Designing a nanobody against a Streptosporangiaceae WGR domain

The surface of interest on this WGR domain-containing protein from Streptosporangiaceae consists of one face of a helix, the neighbouring strands and a loop. It mixes hydrophobic side chains with polar and charged ones.

The target sequence is MVRAIGWELHYRDASANSNKVYRVIVTHRLLITNYAKYGALGQFQFQALPSLAQVRDRAVRITTEKERKGYRASRPVTEFEIALDDYSEVCDGDQGVQRHVRQRILDNLLAAAPELTHD

The starting nanobody is QVQLVESGGSLVQPGGSLRLSCAASGRTSDIKTAGWFRQAPGKEREFVAAINLSGGTTNYADSAKGRFTLSRDNTKNTVYLQMNSLKPDDTAVYYCAASRLLTLWTSEILVDYWGQGTQVTVSS

Computed backbone of the complex, before any changes:
Amino acid sequence: MVRAIGWELHYRDASANSNKVYRVIVTHRLLITNYAKYGALGQFQFQALPSLAQVRDRAVRITTEKERKGYRASRPVTEFEIALDDYSEVCDGDQGVQRHVRQRILDNLLAAAPELTHD
Amino acid sequence: QVQLVESGGSLVQPGGSLRLSCAASGRTSDIKTAGWFRQAPGKEREFVAAINLSGGTTNYADSAKGRFTLSRDNTKNTVYLQMNSLKPDDTAVYYCAASRLLTLWTSEILVDYWGQGTQVTVSS
């Protein structure tokens, strides 16, 4: 198992029919981001970086940018695990990662982190 | 560029109370969230509580809920941890932590600045 830290930001604007989430997942060498309509699998990006410090710095920068745009945390920062086989597949491919591997990674985060009930 | 200085750690009896302070100096306008971690001997450092300095929203570890209260005074660039009903299990070095993120954290990886720690000992 590989340790990961993940969080979720939510943007909702009913007047613009906008209800979307942005998720950030930090691992030792891999930054995973997920952008989706609420409840959907959405799109994943996987970025390998030379160190945890660089993964963390990129994740913080992305998160602060989303916060400036009005995203607010909808799930707390949470530690969870990614199966070693799933992590290895993600490290070897960008957009080629199988759908069920992506879904399993997301499910692990969502199972570990309860949804926050207010802003 | 930000310095965090804790104070208030002491020896107290079980059931007692203690207030920790953390004063920030330097480029404090960059700090958006602040809070506390603690580390008992032989254990990993663990999250205690965090506060959003703008809106005052808080998040507490389960072990702190109902006993600890985190508050801030933005005019003094200071956060406070009021600890009530203290137990021997609360014995630890308490570290002030701060971050440039608005999003409340529970993991130390998102902390940008650390204090040097203040010892709290709960013993008969």
């Amino acid at each position: 198992m590989v340790r990961a830290i993940g969080w979720e930001l939510h943007y909702r604007d009913a007047s613009a029919n906008s209800n979307k989430v942005y998720r950030v997942i930090v691992t030792h060498r891999l930054l995973i981001t997920n952008y989706a309509k609420y409840g959907a699998l959405g799109q994943f990006q996987f970025q390998a970086l030379p160190s945890l410090a660089q993964v963390r710095d990129r994740a913080v920068r992305i998160t602060t940018e989303k916060e400036r745009k009005g995203y607010r945390a909808s799930r707390p920062v949470t530690e969870f695990e990614i199966a070693l086989d799933d992590y290895s597949e993600v490290c070897d491919g960008d957009q080629g990662v199988q759908r069920h591997v992506r879904q399993r990674i997301l499910d692990n985060l969502l199972a570990a982190a309860p949804e926050l009930t207010h802003d | 560029q930000v310095q965090l200085v804790e104070s208030g750690g002491s020896l107290v009896q079980p059931g007692g109370s203690l207030r920790l302070s953390c004063a920030a100096s330097g480029r404090t306008s960059d700090i958006k969230t602040a809070g506390w971690f603690r580390q008992a001997p032989g254990k990993e450092r663990e999250f205690v509580a965090a506060i959003n300095l703008s809106g005052g929203t808080t998040n507490y570890a389960d072990s702190a809920k109902g006993r600890f209260t985190l508050s801030r005074d933005n005019t003094k660039n200071t956060v406070y941890l009021q600890m009530n009903s203290l137990k021997p299990d609360d014995t630890a070095v308490y570290y002030c932590a701060a971050s440039r993120l608005l999003t409340l954290w529970t993991s130390e990886i998102l902390v940008d600045y650390w204090g040097q720690g203040t010892q709290v000992t709960v013993s008969s």

However plausible they seem, all structures and binding effects here are computed rather than measured. Residues are numbered sequentially along each chain, not by an antibody scheme. Mutations are always in the binder and lie in its CDR3 loop unless stated otherwise. Each mutant is made from, and compared with, the best design so far, called the reference. The first reference is the starting nanobody, which cannot be placed reliably on the target.

What Ile109→Asp does is reduce predicted binding. Neither version has a dependable pose, so contacts cannot explain the cost of trading a hydrophobic side chain for a charged one.

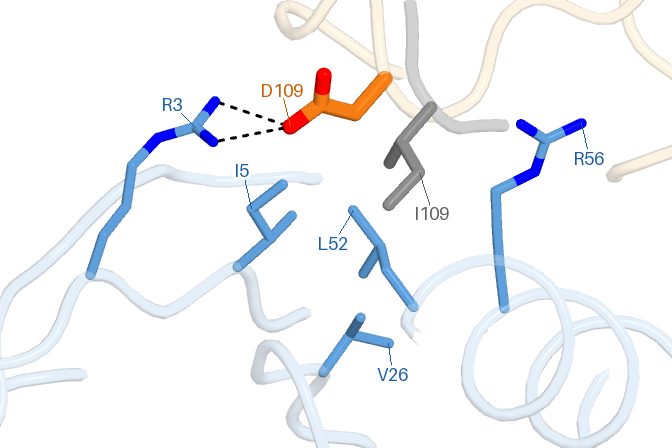
Ile109→Asp is shown with the old side chain in gray, the new one in orange and target residues, including Ile5, Val26 and Arg56, in blue. Throughout, dashed lines are the polar contacts of just the one model drawn; the text follows the consensus of the predictions, so the two can differ.

The combination of Leu104→Ile, Trp105→Arg and Leu110→Arg appears detrimental to predicted binding. It exchanges hydrophobic bulk for positive charge, but the binder's position remains uncertain and no single mutation can be blamed. The starting nanobody remains the reference.

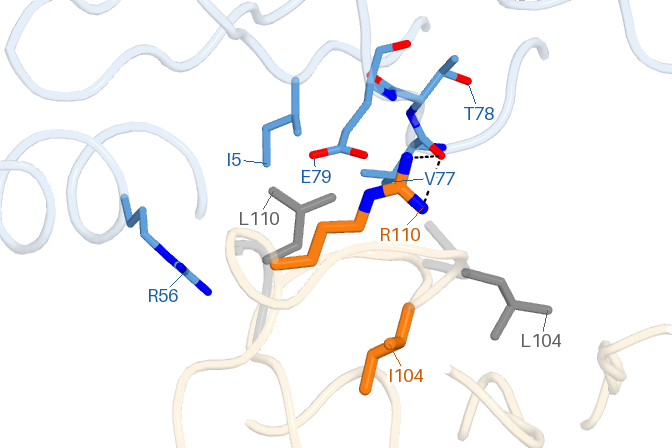
Leu110→Arg and Leu104→Ile are shown with target Ile5, Arg56 and Val77, the old binder laid onto the new pose.

Bearing Arg100→Gln, the binder is predicted to bind far more strongly. A credible pose emerges, with Gln100 resting against Val60 on the target's helix. Glutamine is shorter than arginine and uncharged, so it may be easier to accommodate beside a hydrophobic residue on a helix that also carries the positive Arg56. This mutant becomes the reference.

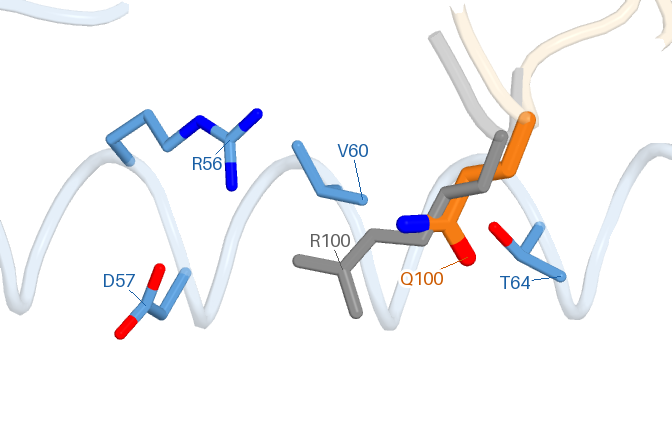
Arg100→Gln is shown with target Arg56, Asp57, Val60 and Thr64.

In silico, Gly55→Asp in CDR2, together with Leu101→Thr and Thr106→Asn, should raise affinity. Binder position 55 makes no lasting contact before or after, and Asn106 keeps threonine's hydrogen bond to the backbone of target Val77. Thr101 retains leucine's contacts with target Val60 and Thr63 and adds Thr64, so a small, partly polar side chain seems to suit this partly polar helix face.

Elsewhere, binder Ile109 gains packing against target Trp7 and Val26, and binder Leu110 exchanges target Val77 for Val60. Target Arg56 loses its hydrogen bond to the Ile109 backbone and its salt bridge to binder Asp112. Better packing may outweigh those losses, though no mutation can be credited alone. All three are carried forward.

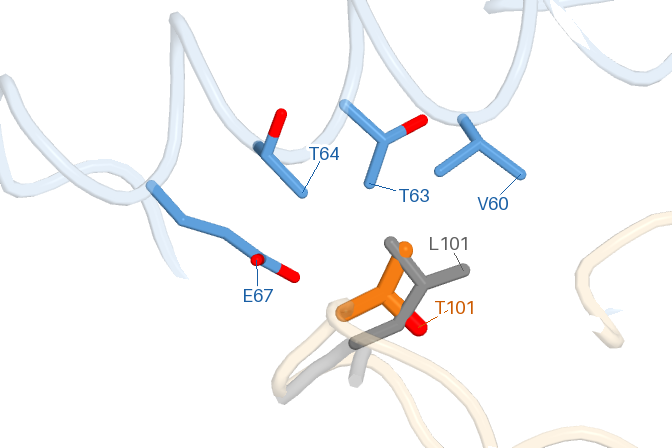
Leu101→Thr is shown with target Val60, Thr63, Thr64 and Glu67.

What Thr101→Leu, Leu102→Asn and Thr103→His do together is sharply reduce predicted binding. In the reference, Thr101 lies against the helix, Leu102 rests on target Glu67 and Arg72, and Thr103 touches target Ala73. The backbones of Leu102 and Thr103 hydrogen-bond to target Glu67, as does the Thr103 hydroxyl. The mutant has no reliable pose, plausibly because this closely fitted segment is disrupted, and it is discarded.

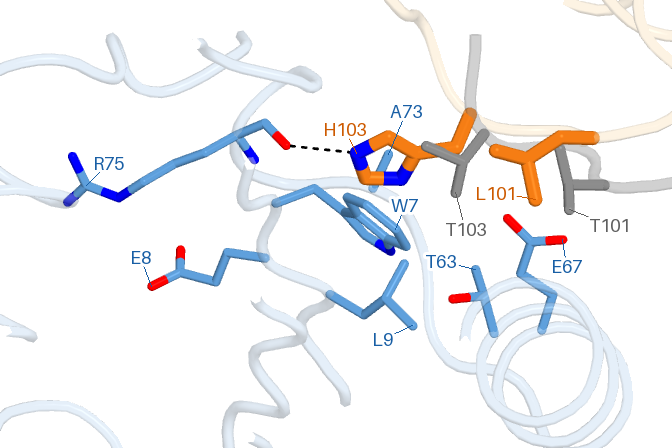
Thr103→His and Thr101→Leu are shown with target Trp7, Thr63, Glu67 and Ala73.

Ile109→Val appears inconsequential for predicted binding. Valine, one carbon smaller, gives up contact with target Arg56 but still covers the hydrophobic strand residues Ile5, Trp7 and Val26. That patch is probably what matters at this position. The reference keeps isoleucine.

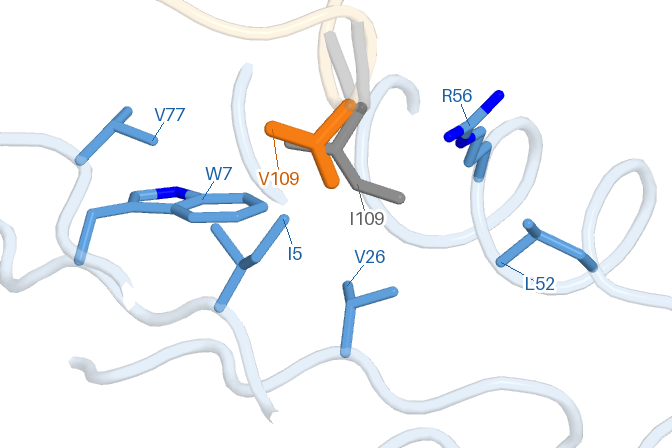
Ile109→Val is shown with target Ile5, Trp7, Val26 and Arg56.

Bearing Ser107→Asn, the binder is expected to bind less strongly. Serine only grazes target Ile5 and Val77, whereas asparagine settles against Val77 and hydrogen-bonds to target Glu79. Target Arg56 also gains bonds to the binder's backbone and a salt bridge to Asp112. However, binder Thr101 loses target Val60 and Thr64, and Leu110 also leaves Val60. The new polar contacts apparently fail to repay the lost helix packing, and serine stays.

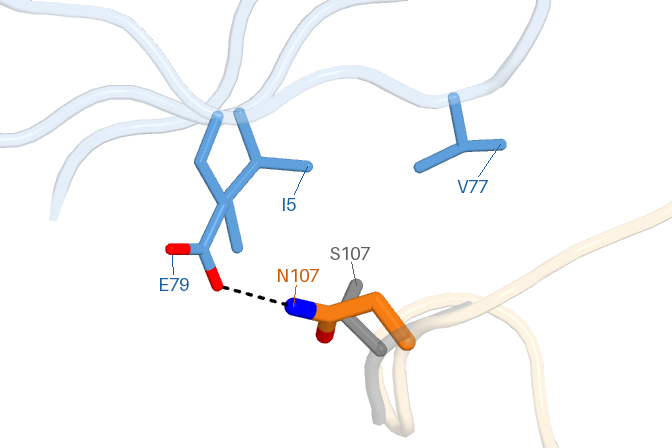
Ser107→Asn is shown with target Ile5, Val77 and Glu79.

In silico, Thr103→Gly with Leu104→Tyr should lower affinity greatly. Glycine removes the hydroxyl that bonds to target Glu67 and makes the backbone more flexible, while tyrosine adds bulk where leucine only brushes target Val77. Either could be responsible, and the mutant cannot be placed well enough to tell. Neither is kept.

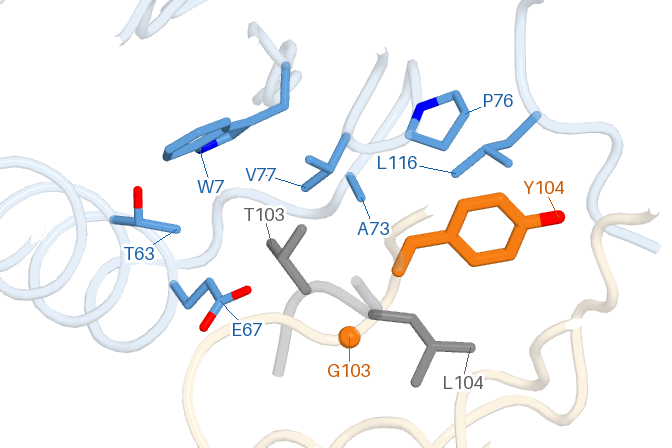
Thr103→Gly and Leu104→Tyr are shown with target Trp7, Glu67, Ala73 and Val77.

What Lys32→Tyr in CDR1 and Leu102→Arg do, basically, is leave predicted binding as it was. Binder position 32 has no consistent contact in either form. Arg102 preserves the backbone bond to target Glu67 and the packing against Glu67 and Arg72, although it brings its positive charge near that of Arg72, and binder Thr103 loses target Ala73. Arginine's long aliphatic stem presumably stands in for leucine. The reference is unchanged.

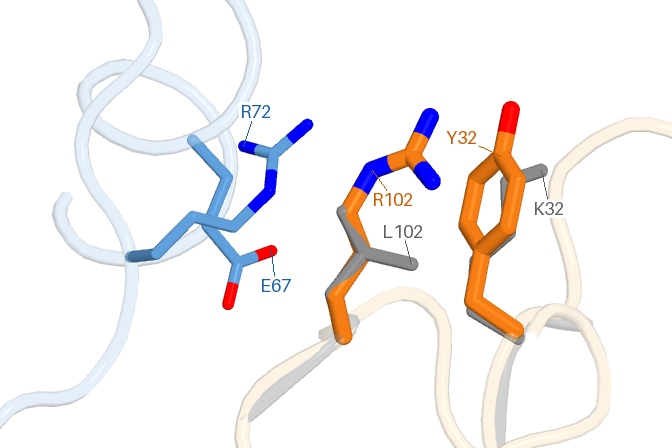
Leu102→Arg and Lys32→Tyr are shown with target Glu67 and Arg72.

Combining Lys32→Tyr, Ser107→Asn and Ile109→Val appears severely detrimental to predicted binding. No trustworthy pose remains to explain why. Asn107 is unfavorable alone, while the others occur in neutral mutants, so the size of the loss suggests that their effects do not simply add. The combination is dropped.

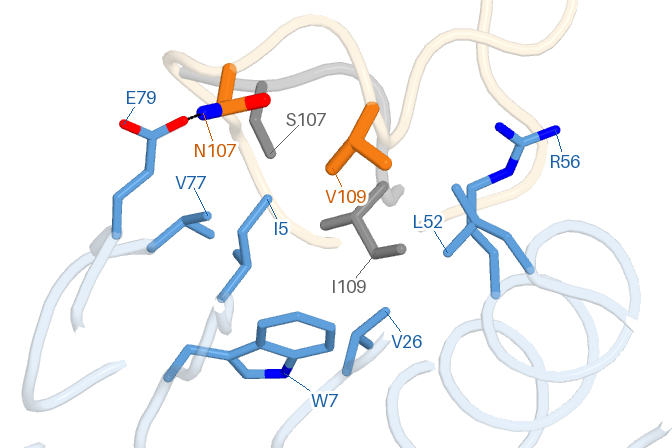
Ile109→Val and Ser107→Asn are shown with target Ile5, Trp7, Val26, Val77 and Glu79.

Bearing Thr101→His and Leu110→Tyr, the binder is predicted to bind far less strongly. In the reference, both positions press on target Val60, and Leu110 also meets target Trp7. Larger, rigid rings may crowd this junction of helix and strand, though the mutant's placement is too uncertain to confirm it. The reference stands.

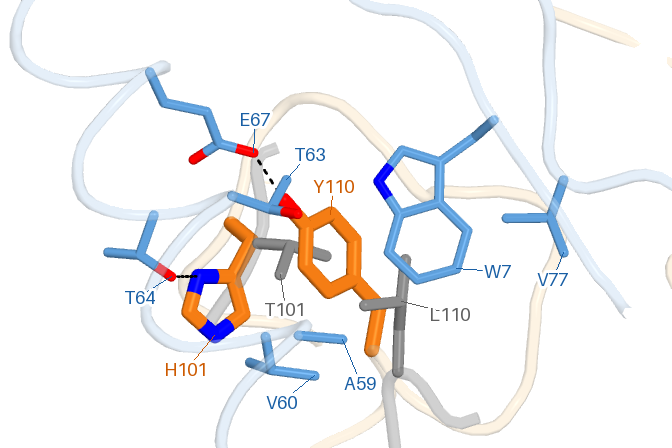
Leu110→Tyr and Thr101→His are shown with target Trp7, Val60, Thr63 and Thr64.

In silico, Leu102→Phe with Leu104→Phe should lower affinity steeply. Phe102 keeps its backbone bond and packing with target Glu67 but loses target Arg72, and Phe104 merely skims target Val77, as leucine does. Binder Thr103 trades target Ala73 for Trp7, and the binder's backbone gains bonds to target Arg56, while Thr101 again loses target Val60 and Thr64. The rings may shift how the loop sits on the helix. Both leucines stay.

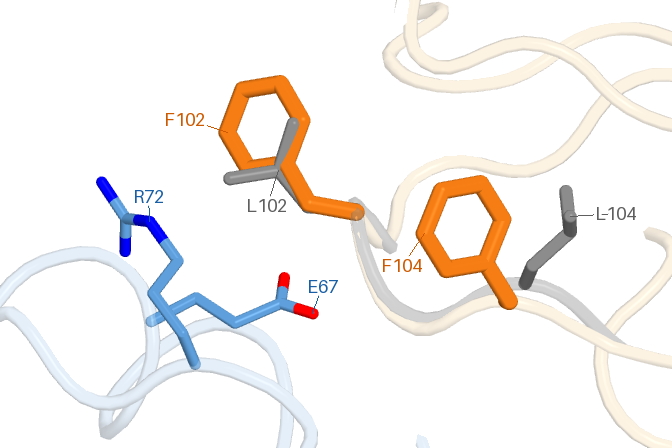
Leu102→Phe and Leu104→Phe are shown with target Glu67 and Arg72.

What Asp55→Tyr in CDR2 and Thr103→Leu do is greatly weaken predicted binding. Tyr55 gains a hydrogen bond to target Arg72. Leu103 lies against target Trp7, Thr63 and Val77, but the position's backbone and side-chain bonds to target Glu67 disappear. Binder Thr101 and Leu110 lose target Val60, and Ile109 loses target Trp7, while Leu110 gains target Val77 and the backbone bonds to target Arg56 return. Losing the Glu67 bonds is a likely cause, though it is not isolated. Neither mutation is retained.

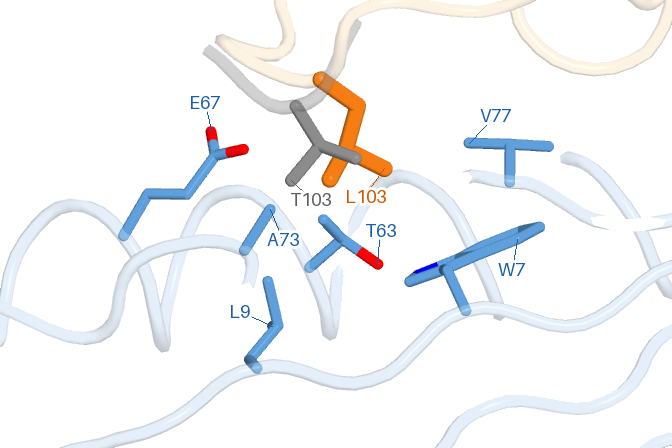
Thr103→Leu is shown with target Trp7, Thr63, Glu67 and Val77.

Ile109→Val with Asp112→Ser appears beneficial to predicted binding. Val109 again covers target Ile5, Trp7 and Val26 without reaching Arg56. Binder position 112 has only glancing contact with target Val60 in either form, and Thr103 loses target Ala73. Because Val109 alone is neutral in the same reference, the gain points to Ser112, at least alongside valine, but the contacts do not explain it. This mutant becomes the reference.

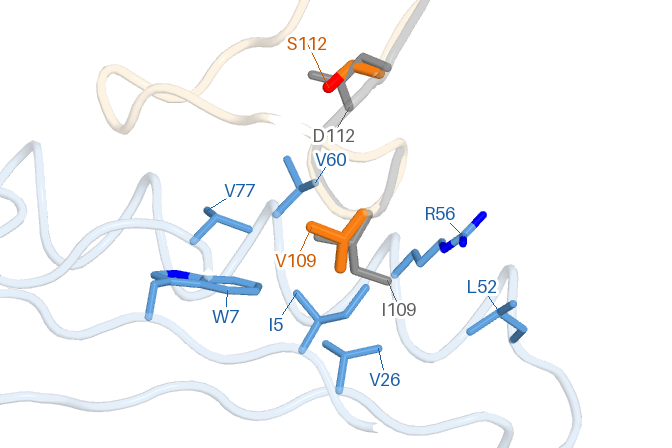
Ile109→Val and Asp112→Ser are shown with target Ile5, Trp7, Val26, Arg56 and Val60.

Bearing Leu102→Arg, Asn106→Trp and Ser107→Leu, the binder is expected to bind far more weakly. It no longer adopts a dependable pose. Since Arg102 is tolerated in an earlier mutant, suspicion falls on the bulky replacements for Asn106, which bonds to the backbone of target Val77, and Ser107, which lightly touches target Ile5 and Val77. The mutant is set aside.

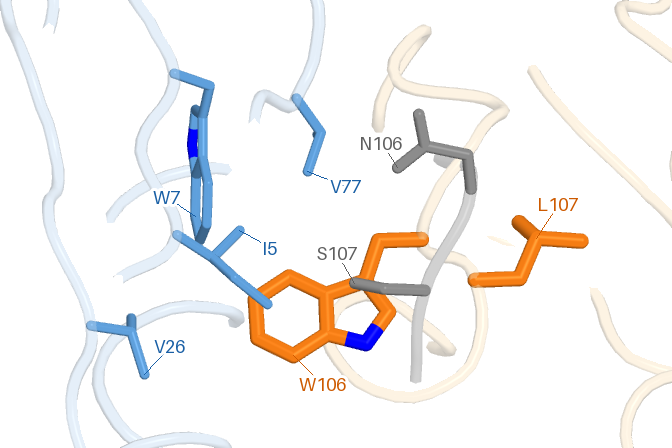
Asn106→Trp and Ser107→Leu are shown with target Ile5, Trp7, Val26 and Val77.

The best design overall carries Gly55→Asp, Arg100→Gln, Leu101→Thr, Thr106→Asn, Ile109→Val and Asp112→Ser. Its interface is modelled with confidence, and it is predicted to bind far better than the starting nanobody.

Its sequence is QVQLVESGGSLVQPGGSLRLSCAASGRTSDIKTAGWFRQAPGKEREFVAAINLSDGTTNYADSAKGRFTLSRDNTKNTVYLQMNSLKPDDTAVYYCAASQTLTLWNSEVLVSYWGQGTQVTVSS

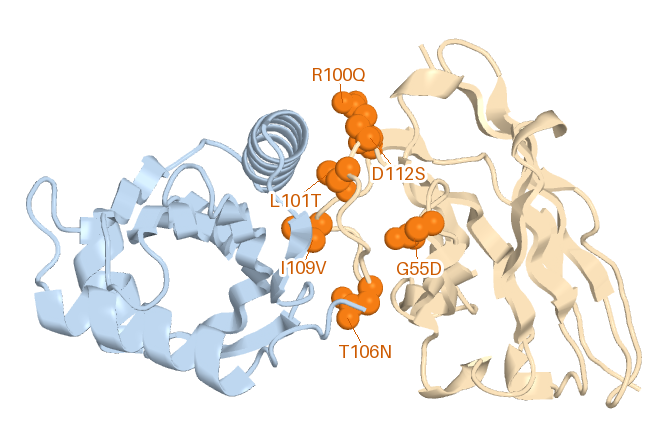
The final complex is shown with the target in pale blue, the binder in pale orange and the side chains that differ from the start as orange spheres.

For this target, the predictions favor an interface carried by CDR3, with glutamine rather than arginine at binder position 100. Along the helix, they favor a compact Thr101 against target Val60, Thr63 and Thr64, a leucine or similarly flexible side chain at 102 spanning target Glu67 and Arg72, and Thr103 hydrogen-bonded to Glu67. A small polar residue at 106 bonds to the backbone of target Val77, and binder Glu108 forms a salt bridge with target Arg56. The hydrophobic patch suits aliphatic residues: valine or isoleucine at 109 over target Ile5, Trp7 and Val26, and leucine at 110 between target Trp7 and Val60. Alongside Val109, serine is preferred to aspartate at 112.

The predictions disfavor aspartate at 109 and asparagine at 107. On the evidence of combined mutations only, they also disfavor replacing Thr103 or adding aromatic bulk to CDR3. Extra hydrogen bonds bring no predicted gain in the mutants that give up packing on target Val60.